# Mutating a minibinder against a peptidase M41 domain-containing protein

The target is a peptidase M41 domain-containing protein from a Planctomycetaceae bacterium.

Target sequence: MAGPDADGMTSLAYHEAGHAVVAAWLGAEVLFVTLEPDPDDGPRRDGDAAIRWHHRGSTPQELALRELMAVLAGPVCEMIHEGVERPLDRWSPWAADWQLAVELADRLVPSPGRIERLIETTVWQLRALAERQAFWQVIAEVADLLEAHQSIEGESVHESLGRWLGD

Starting binder: MSKELKREIKYLEALLEFKDKISSTDDARELMRLPQIMIEIQLKIIKIDNEDDEDDDDDFDDDDDDDDRRY

The predicted pose of the binder on its target:
């Protein structure tokens, strides 16, 4: 069915799956993922991916780069799923992701002009990863679990990643 | 060749290296090795962007053991 049955919940599921799967793939521990809004936040469309980054053995630049990739993965996976291009810097549902991406990129490059370039490059790399079928199947599987259960424990993300991208 | 042009060539070479690596990876087990390769190539790209800075002051010393994030 084209157009009218695009479910905002399905788009949110791909958004949160993007954050969780890419973070896990880059070595983070996923604590949980949810499509349910936090009652204290109040926004109508407000999922959450709770991620723990481990600092041991990593430089601050490496950690910031991993976080940048993970934070951009939400919007990128959502755009790929919808087949629609949206401006990362001016689409209000992604305002928090954009602000964090800019803050992370600012730690990595010396000037504002380079921030945009780093973000554009990172988006291009994430899209290239998503073209790999095995990687996209992890995203889709986690999004399906989120739609079915509304909230999943991080172990489900790690198990899905290992099944499609490992032994 | 200008300093800026040389930097852009190095930048393009790093992007092409990334594309070659990901395009040549066809099975799932090989994909699990990509995270470190991506990080290495991305750090190379960042280093190219930073080559012209004289006062690279590394002030990332407020790290804890772990950080939790909510996305």

All structures and outcomes here are computed predictions, not laboratory measurements.

## Round 1

Is the binder mutation pair I45->L and Y71->R affinity-enhancing, affinity-reducing or affinity-neutral?

Affinity-neutral, by prediction, so the starting binder remains the baseline. In helix 2, either side chain at position 45 only grazes target T121 and Q125. At the tail's tip, Y71 packs against target H19, I51, V71 and L100 and hydrogen-bonds to A49 and W53, while arginine holds no steady contact. Losing so much at no apparent cost suggests that this anchor contributes little.

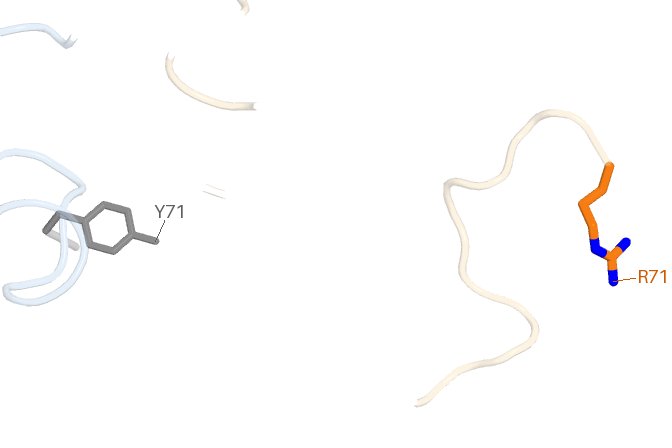
Y71->R, with the old binder overlaid on the new pose and no target residue near enough to draw; close-ups show old side chains gray, new ones orange and target residues blue. In every panel, a dashed line is a polar contact in that particular model; the text goes by what most predictions agree on, which may be fewer bonds.

## Round 2

Does the I22->N and L34->M variant show enhanced affinity over the baseline?

Yes, predicted affinity is enhanced, and both mutations carry forward. In helix 1, I22 packs against target A128, L129 and R132; asparagine keeps the R132 packing and hydrogen-bonds to R132 and the A128 backbone. In helix 2, M34 retains leucine's contact with target W25 and also reaches L129. A polar amide and a flexible hydrophobic chain plausibly suit this mixed surface, though neither is tested alone.

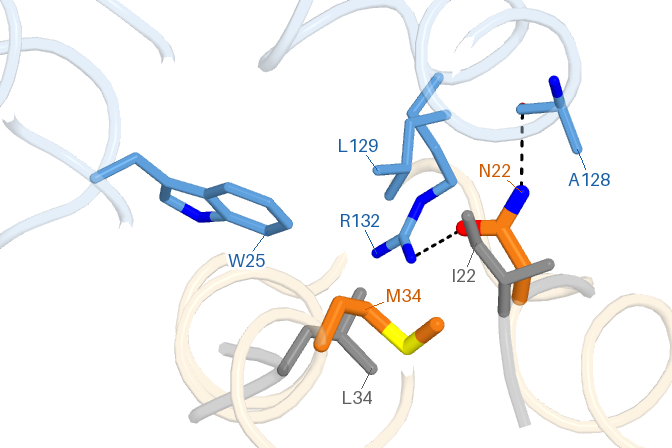
I22->N and L34->M with target W25, A128, L129 and R132.

## Round 3

If we introduce R7->Q and I41->F, should we expect the binder to improve?

No, expect a steep decline; the baseline stands. R7 in helix 1 lies against the like-charged target R114, and I41 in helix 2 packs on target Q125. The variant has no reliable pose. A bulky ring at 41 might crowd the interface, but the cause is unresolved.

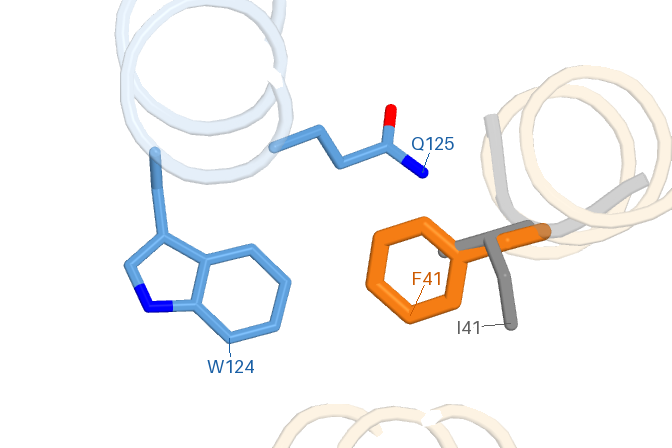
I41->F with target W124 and Q125.

## Round 4

How do F18->L, L31->M, I39->D and N50->Q together change binding to the target?

They severely erode predicted binding and are discarded. F18 in helix 1 rests on target Q125 and L129. In helix 2, L31 packs against target R132 and L165, I39 meets R66 and M69, and N50 brushes P110. No dependable pose emerges. Burying aspartate's charge at 39 could be costly, but any of the mutations may contribute.

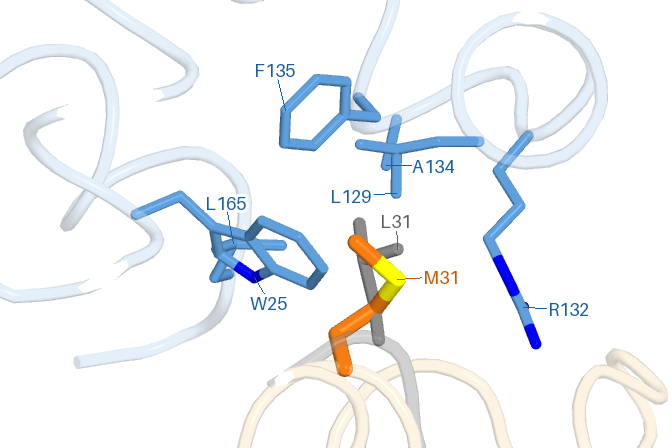
L31->M with target W25, L129, R132, A134, F135 and L165.

## Round 5

Does binding get worse or better with I39->V and D49->F?

Better, the prediction says, and this becomes the baseline. Both lie in helix 2. D49 forms a salt bridge with target R114 and touches P110; phenylalanine instead packs against V109, R114, R117 and L118, with a backbone hydrogen bond to R114. V39 keeps target R66 but loses M69, and the pose shifts. Covering hydrophobic residues and arginine stems with a ring may outweigh an exposed salt bridge, although the valine could also help.

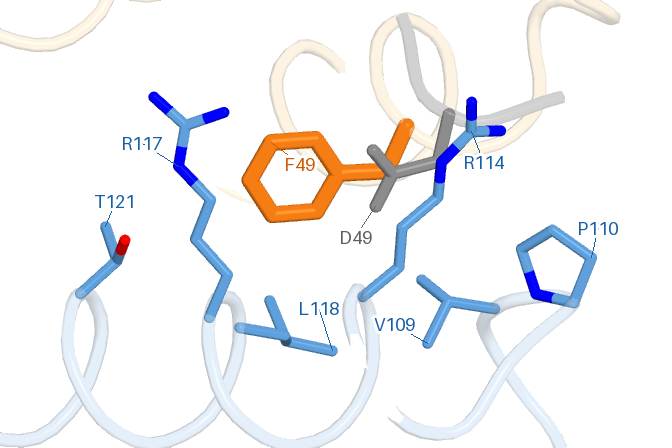
D49->F with target V109, P110, R114, R117, L118 and T121.

## Round 6

Is the pair A28->G and R29->K affinity-enhancing, affinity-reducing or affinity-neutral?

Strongly affinity-reducing, as modelled, so neither is kept. Near the start of helix 2, A28 packs on target R132 and R29 grazes D167. Their replacements only skim target L165, the pose moves, and binder M32 loses its backbone hydrogen bond to target W25. These modest contact changes do not readily explain so large a drop.

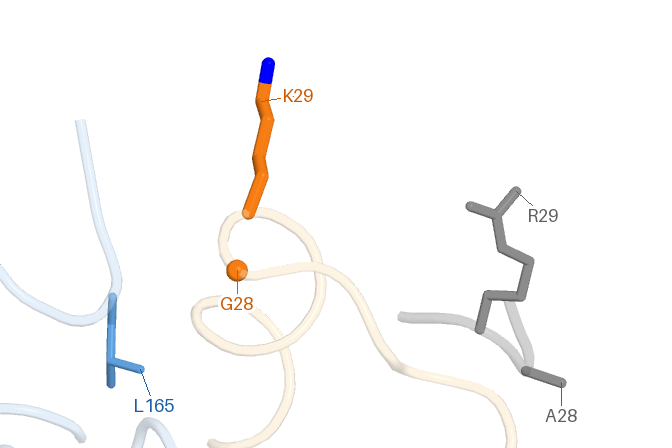
A28->G and R29->K with target L165, the old binder overlaid on the new pose.

## Round 7

Does the Y11->I and N50->D variant show enhanced affinity over the baseline?

No, predicted affinity is comparable, and the baseline is unchanged. Y11 in helix 1 packs against target R117 and T121 and hydrogen-bonds to T121; isoleucine hardly reaches either. In helix 2, D50 loses asparagine's hydrogen bond to the target L108 backbone. New packing of binder L15 against target T121 and Q125 may compensate.

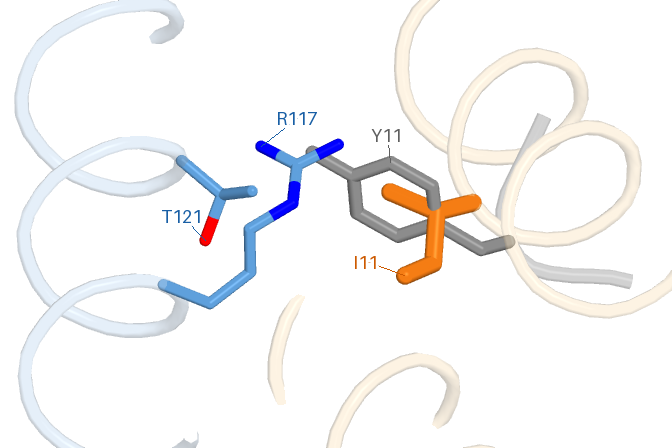
Y11->I with target R117 and T121.

## Round 8

If we introduce F18->Y and T25->Y, should we expect the binder to improve?

No, expect a large decline; both are dropped. F18 in helix 1 packs against target W124, Q125 and A128, while T25, in the loop between the helices, grazes R132. The pose shifts and neither tyrosine makes a lasting contact. The added hydroxyl at 18 may fit poorly, or the ring at 25 may disturb the turn.

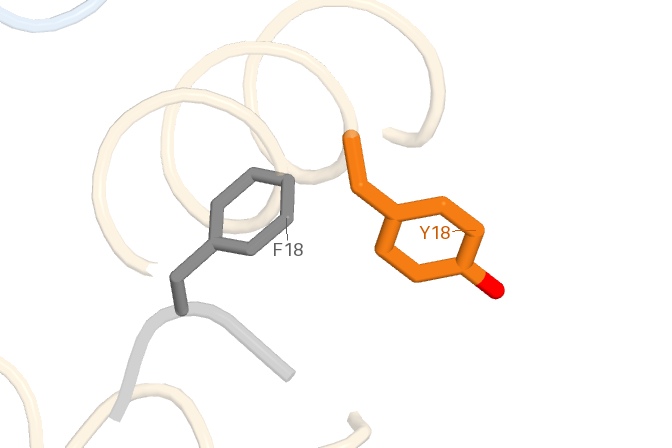
F18->Y, with the old binder overlaid on the new pose and no target residue near enough to draw.

## Round 9

How do L31->R and M32->F change binding to the target?

They sharply weaken predicted binding, so the baseline holds. In helix 2, L31 packs on target L129, while M32 packs on A134, F135 and L165 and makes a backbone hydrogen bond to W25. In the shifted pose, R31 merely brushes target L165 and F32 has no stable contact. This largely nonpolar patch probably accommodates a charge or a rigid ring poorly.

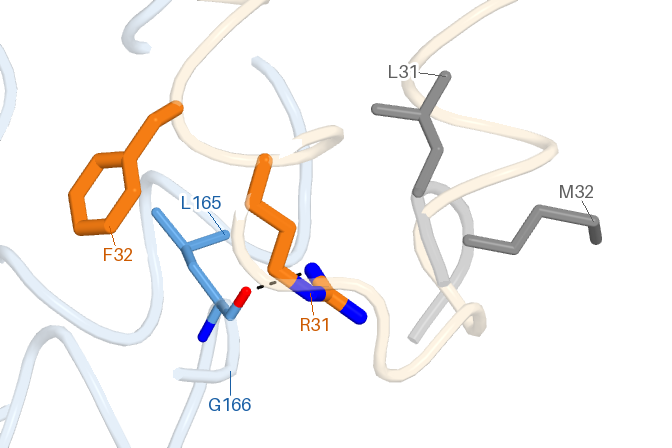
L31->R and M32->F with target L165 and G166, the old binder overlaid on the new pose.

## Round 10

Does binding get worse or better with Y11->R, R29->Y, M32->V and I46->Q?

Much worse, by prediction, and none is retained. No trustworthy pose remains to compare with the baseline, where Y11 meets target R117 and T121, R29 grazes D167, and M32 packs on A134, F135 and L165. I46, in helix 2, sits against target L65, L108 and L118. Polar glutamine among those leucines is one suspect; arginine beside target R117 is another.

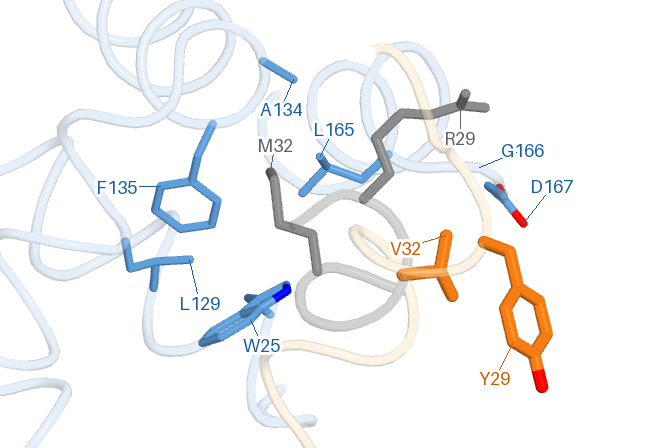
M32->V and R29->Y with target W25, L129, A134, F135, L165, G166 and D167.

## Round 11

Is the set T25->A, A28->G, Q36->E and Q42->N affinity-enhancing, affinity-reducing or affinity-neutral?

Affinity-enhancing, as computed, and all four enter the baseline. The pose shifts, and loop residue 25 goes from grazing target R132 to a backbone hydrogen bond with it. In helix 2, E36 turns a hydrogen bond with target R66 into a salt bridge. N42 keeps target L65 and Q125 but loses the bond to T122, and G28 gives up packing on R132. The charge pairing may help, though credit cannot be divided. Glycine at 28, also present in round 6, is evidently tolerable here.

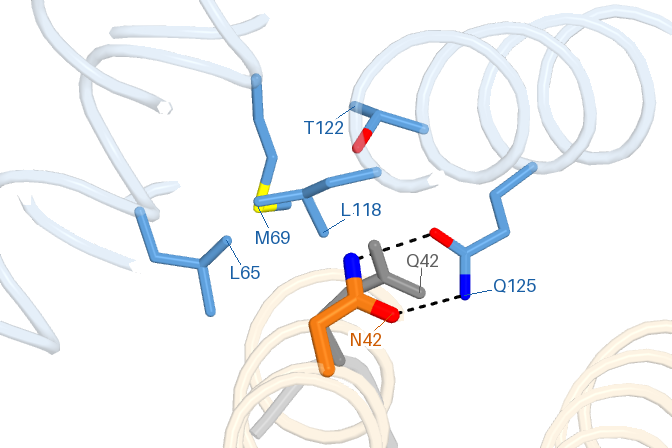
Q42->N with target L65, M69, L118, T122 and Q125.

## Round 12

Does the R29->K and R69->L variant show enhanced affinity over the baseline?

No, modelled affinity is comparable, and neither is adopted. K29 loses the backbone hydrogen bond between R29 and target L165, while tail position 69 has no steady contact either way. G28 and K29 now coexist without penalty, so the drop in round 6 seems to depend on the surrounding sequence.

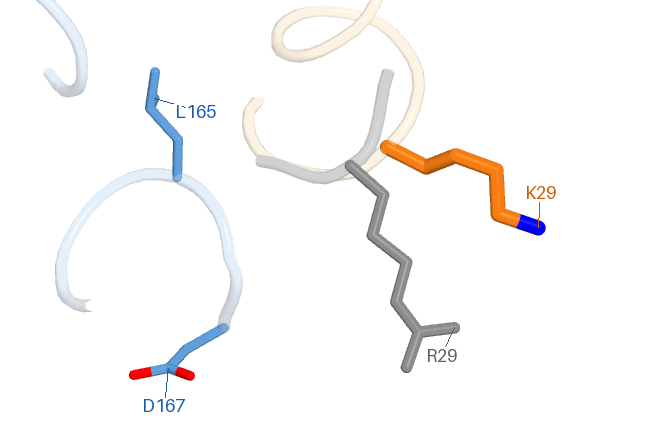
R29->K with target L165 and D167.

## Round 13

If we introduce Y71->I, should we expect the binder to improve?

No, expect no meaningful change; the baseline keeps Y71. By now this terminal tyrosine has no persistent target contact, and isoleucine finds none. As in round 1, the tip of the tail appears to matter little.

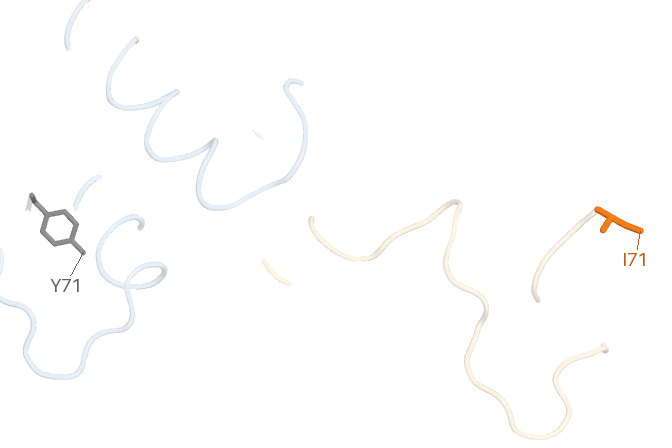
Y71->I, with the old binder overlaid on the new pose and no target residue near enough to draw.

## Round 14

How does P35->A change binding to the target?

It boosts predicted binding and joins the baseline. Both residues pack against target W25 and L26 from within helix 2. Nearby, binder M38 gains packing on target W25, while L31 loses its own. Proline lacks a backbone NH and strains helices, so removing it may let helix 2 settle better against the target.

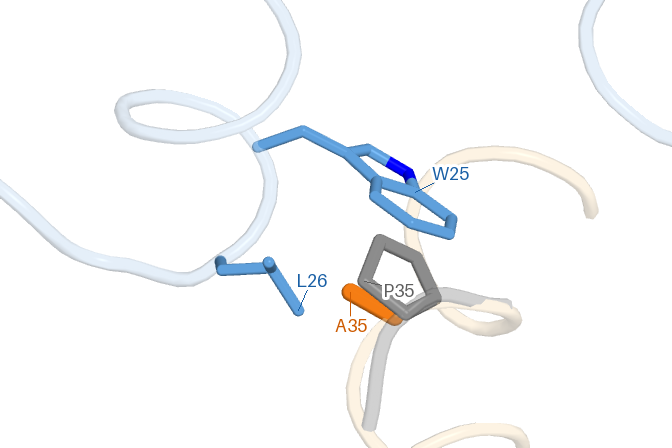
P35->A with target W25 and L26.

## Round 15

Does binding get worse or better with A35->G?

Most likely neither, the prediction says, so alanine stays. Glycine only just reaches target W25 and L26, where alanine packs against both. This suggests that the previous gain comes more from removing proline than from alanine's methyl group.

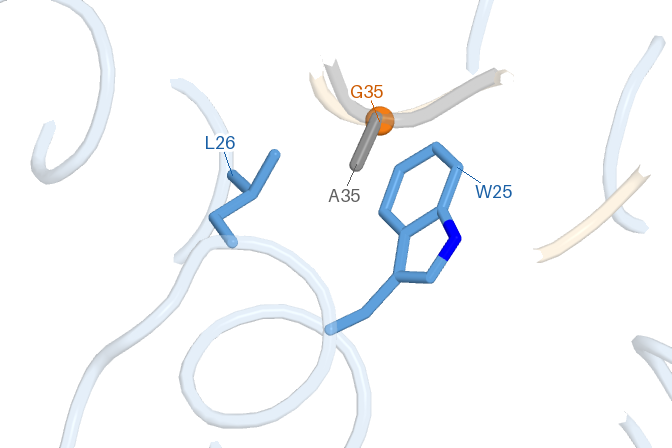
A35->G with target W25 and L26.

## Round 16

Is the set A35->P, N42->Q, F49->R and D53->T affinity-enhancing, affinity-reducing or affinity-neutral?

Strongly affinity-reducing, by prediction, and the set is discarded. R49 keeps the backbone bond to target R114 but loses the ring's packing on V109, R114, R117 and L118, and puts a positive charge near R117. Q42 lacks asparagine's bond to target Q125, and T53 in the tail loses a faint contact with R114. P35 still meets target W25 and L26 but undoes the gain of round 14. Repulsion and lost packing at 49 plausibly add to the damage.

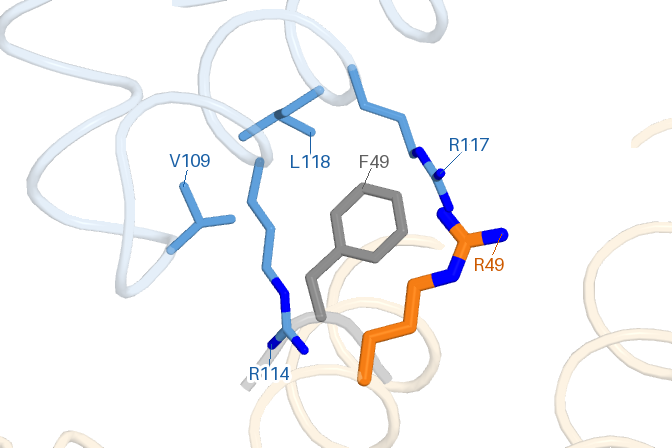
F49->R with target V109, R114, R117 and L118.

## Round 17

Does the D20->E and K44->R variant show enhanced affinity over the baseline?

No, computed affinity is comparable, and the baseline stands. Position 20 in helix 1 and position 44 in helix 2 make no regular target contact before or after, and both mutations preserve charge.

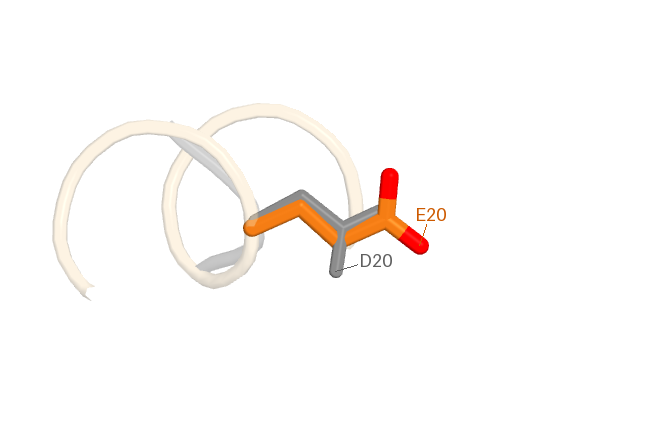
D20->E, with no target residue near enough to draw.

## Round 18

If we introduce L16->A and L43->M, should we expect the binder to improve?

No, expect little change; neither carries forward. Position 16 in helix 1 has no steady target contact with either residue. In helix 2, methionine packs against target Q61 and L65 just as L43 does, so these similarly sized hydrophobic chains seem interchangeable.

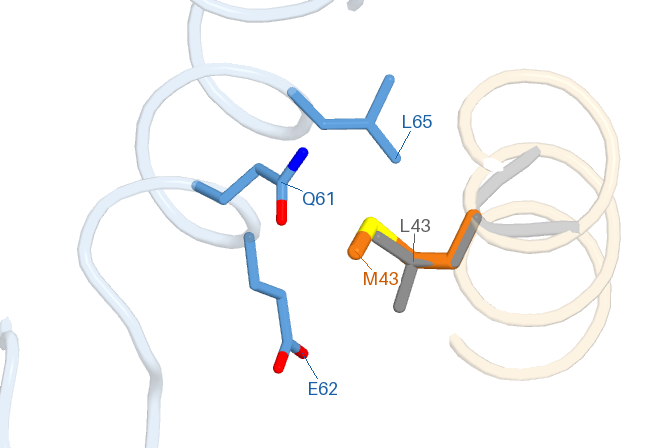
L43->M with target Q61, E62 and L65.

## What the predictions favor

The best design comes from round 14, with a confidently modelled interface and far better predicted binding than the start. It carries I22->N, T25->A, A28->G, L34->M, P35->A, Q36->E, I39->V, Q42->N and D49->F.

Final binder: MSKELKREIKYLEALLEFKDKNSSADDGRELMRMAEIMVEINLKIIKIFNEDDEDDDDDFDDDDDDDDRRY

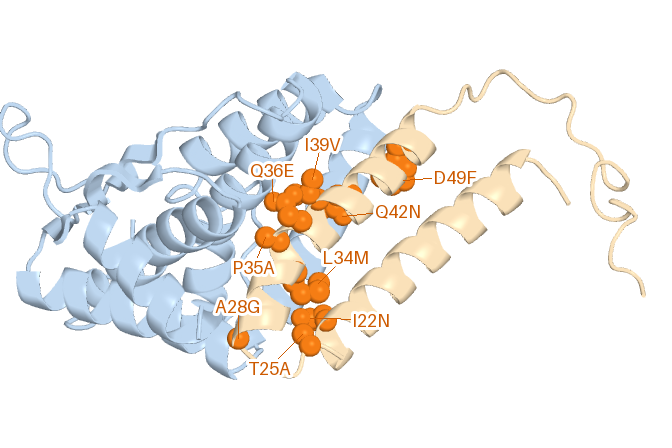
The final complex, with the target pale blue, the binder pale orange and side chains that differ from the start as orange spheres.

The predictions favor a mainly hydrophobic face on binder helix 2. L31 and M32 cover target L165, M34 meets L129, and M38 reaches W25, M69 and L126. Further along, I46 sits among target L65, L108 and L118, and an aromatic at 49 covers V109, L118 and the stems of R114 and R117. Position 35 prefers a small residue other than proline, the only gain traced to a single mutation. Helix 1 contributes F18 against target W124, Q125 and L129.

Polar partners complete the favored interface: binder N22 for target R132 and the A128 backbone, E36 for target R66, and N42 for target Q125. The binder's tail tip and positions 16, 20 and 44 appear to matter little.

Besides proline at 35, the predictions argue against charged or polar residues at 31, 39 and 46, arginine at 11 or 49 beside target R117, and replacing F18 or M32. These warnings come from combined mutations, so each remains an inference.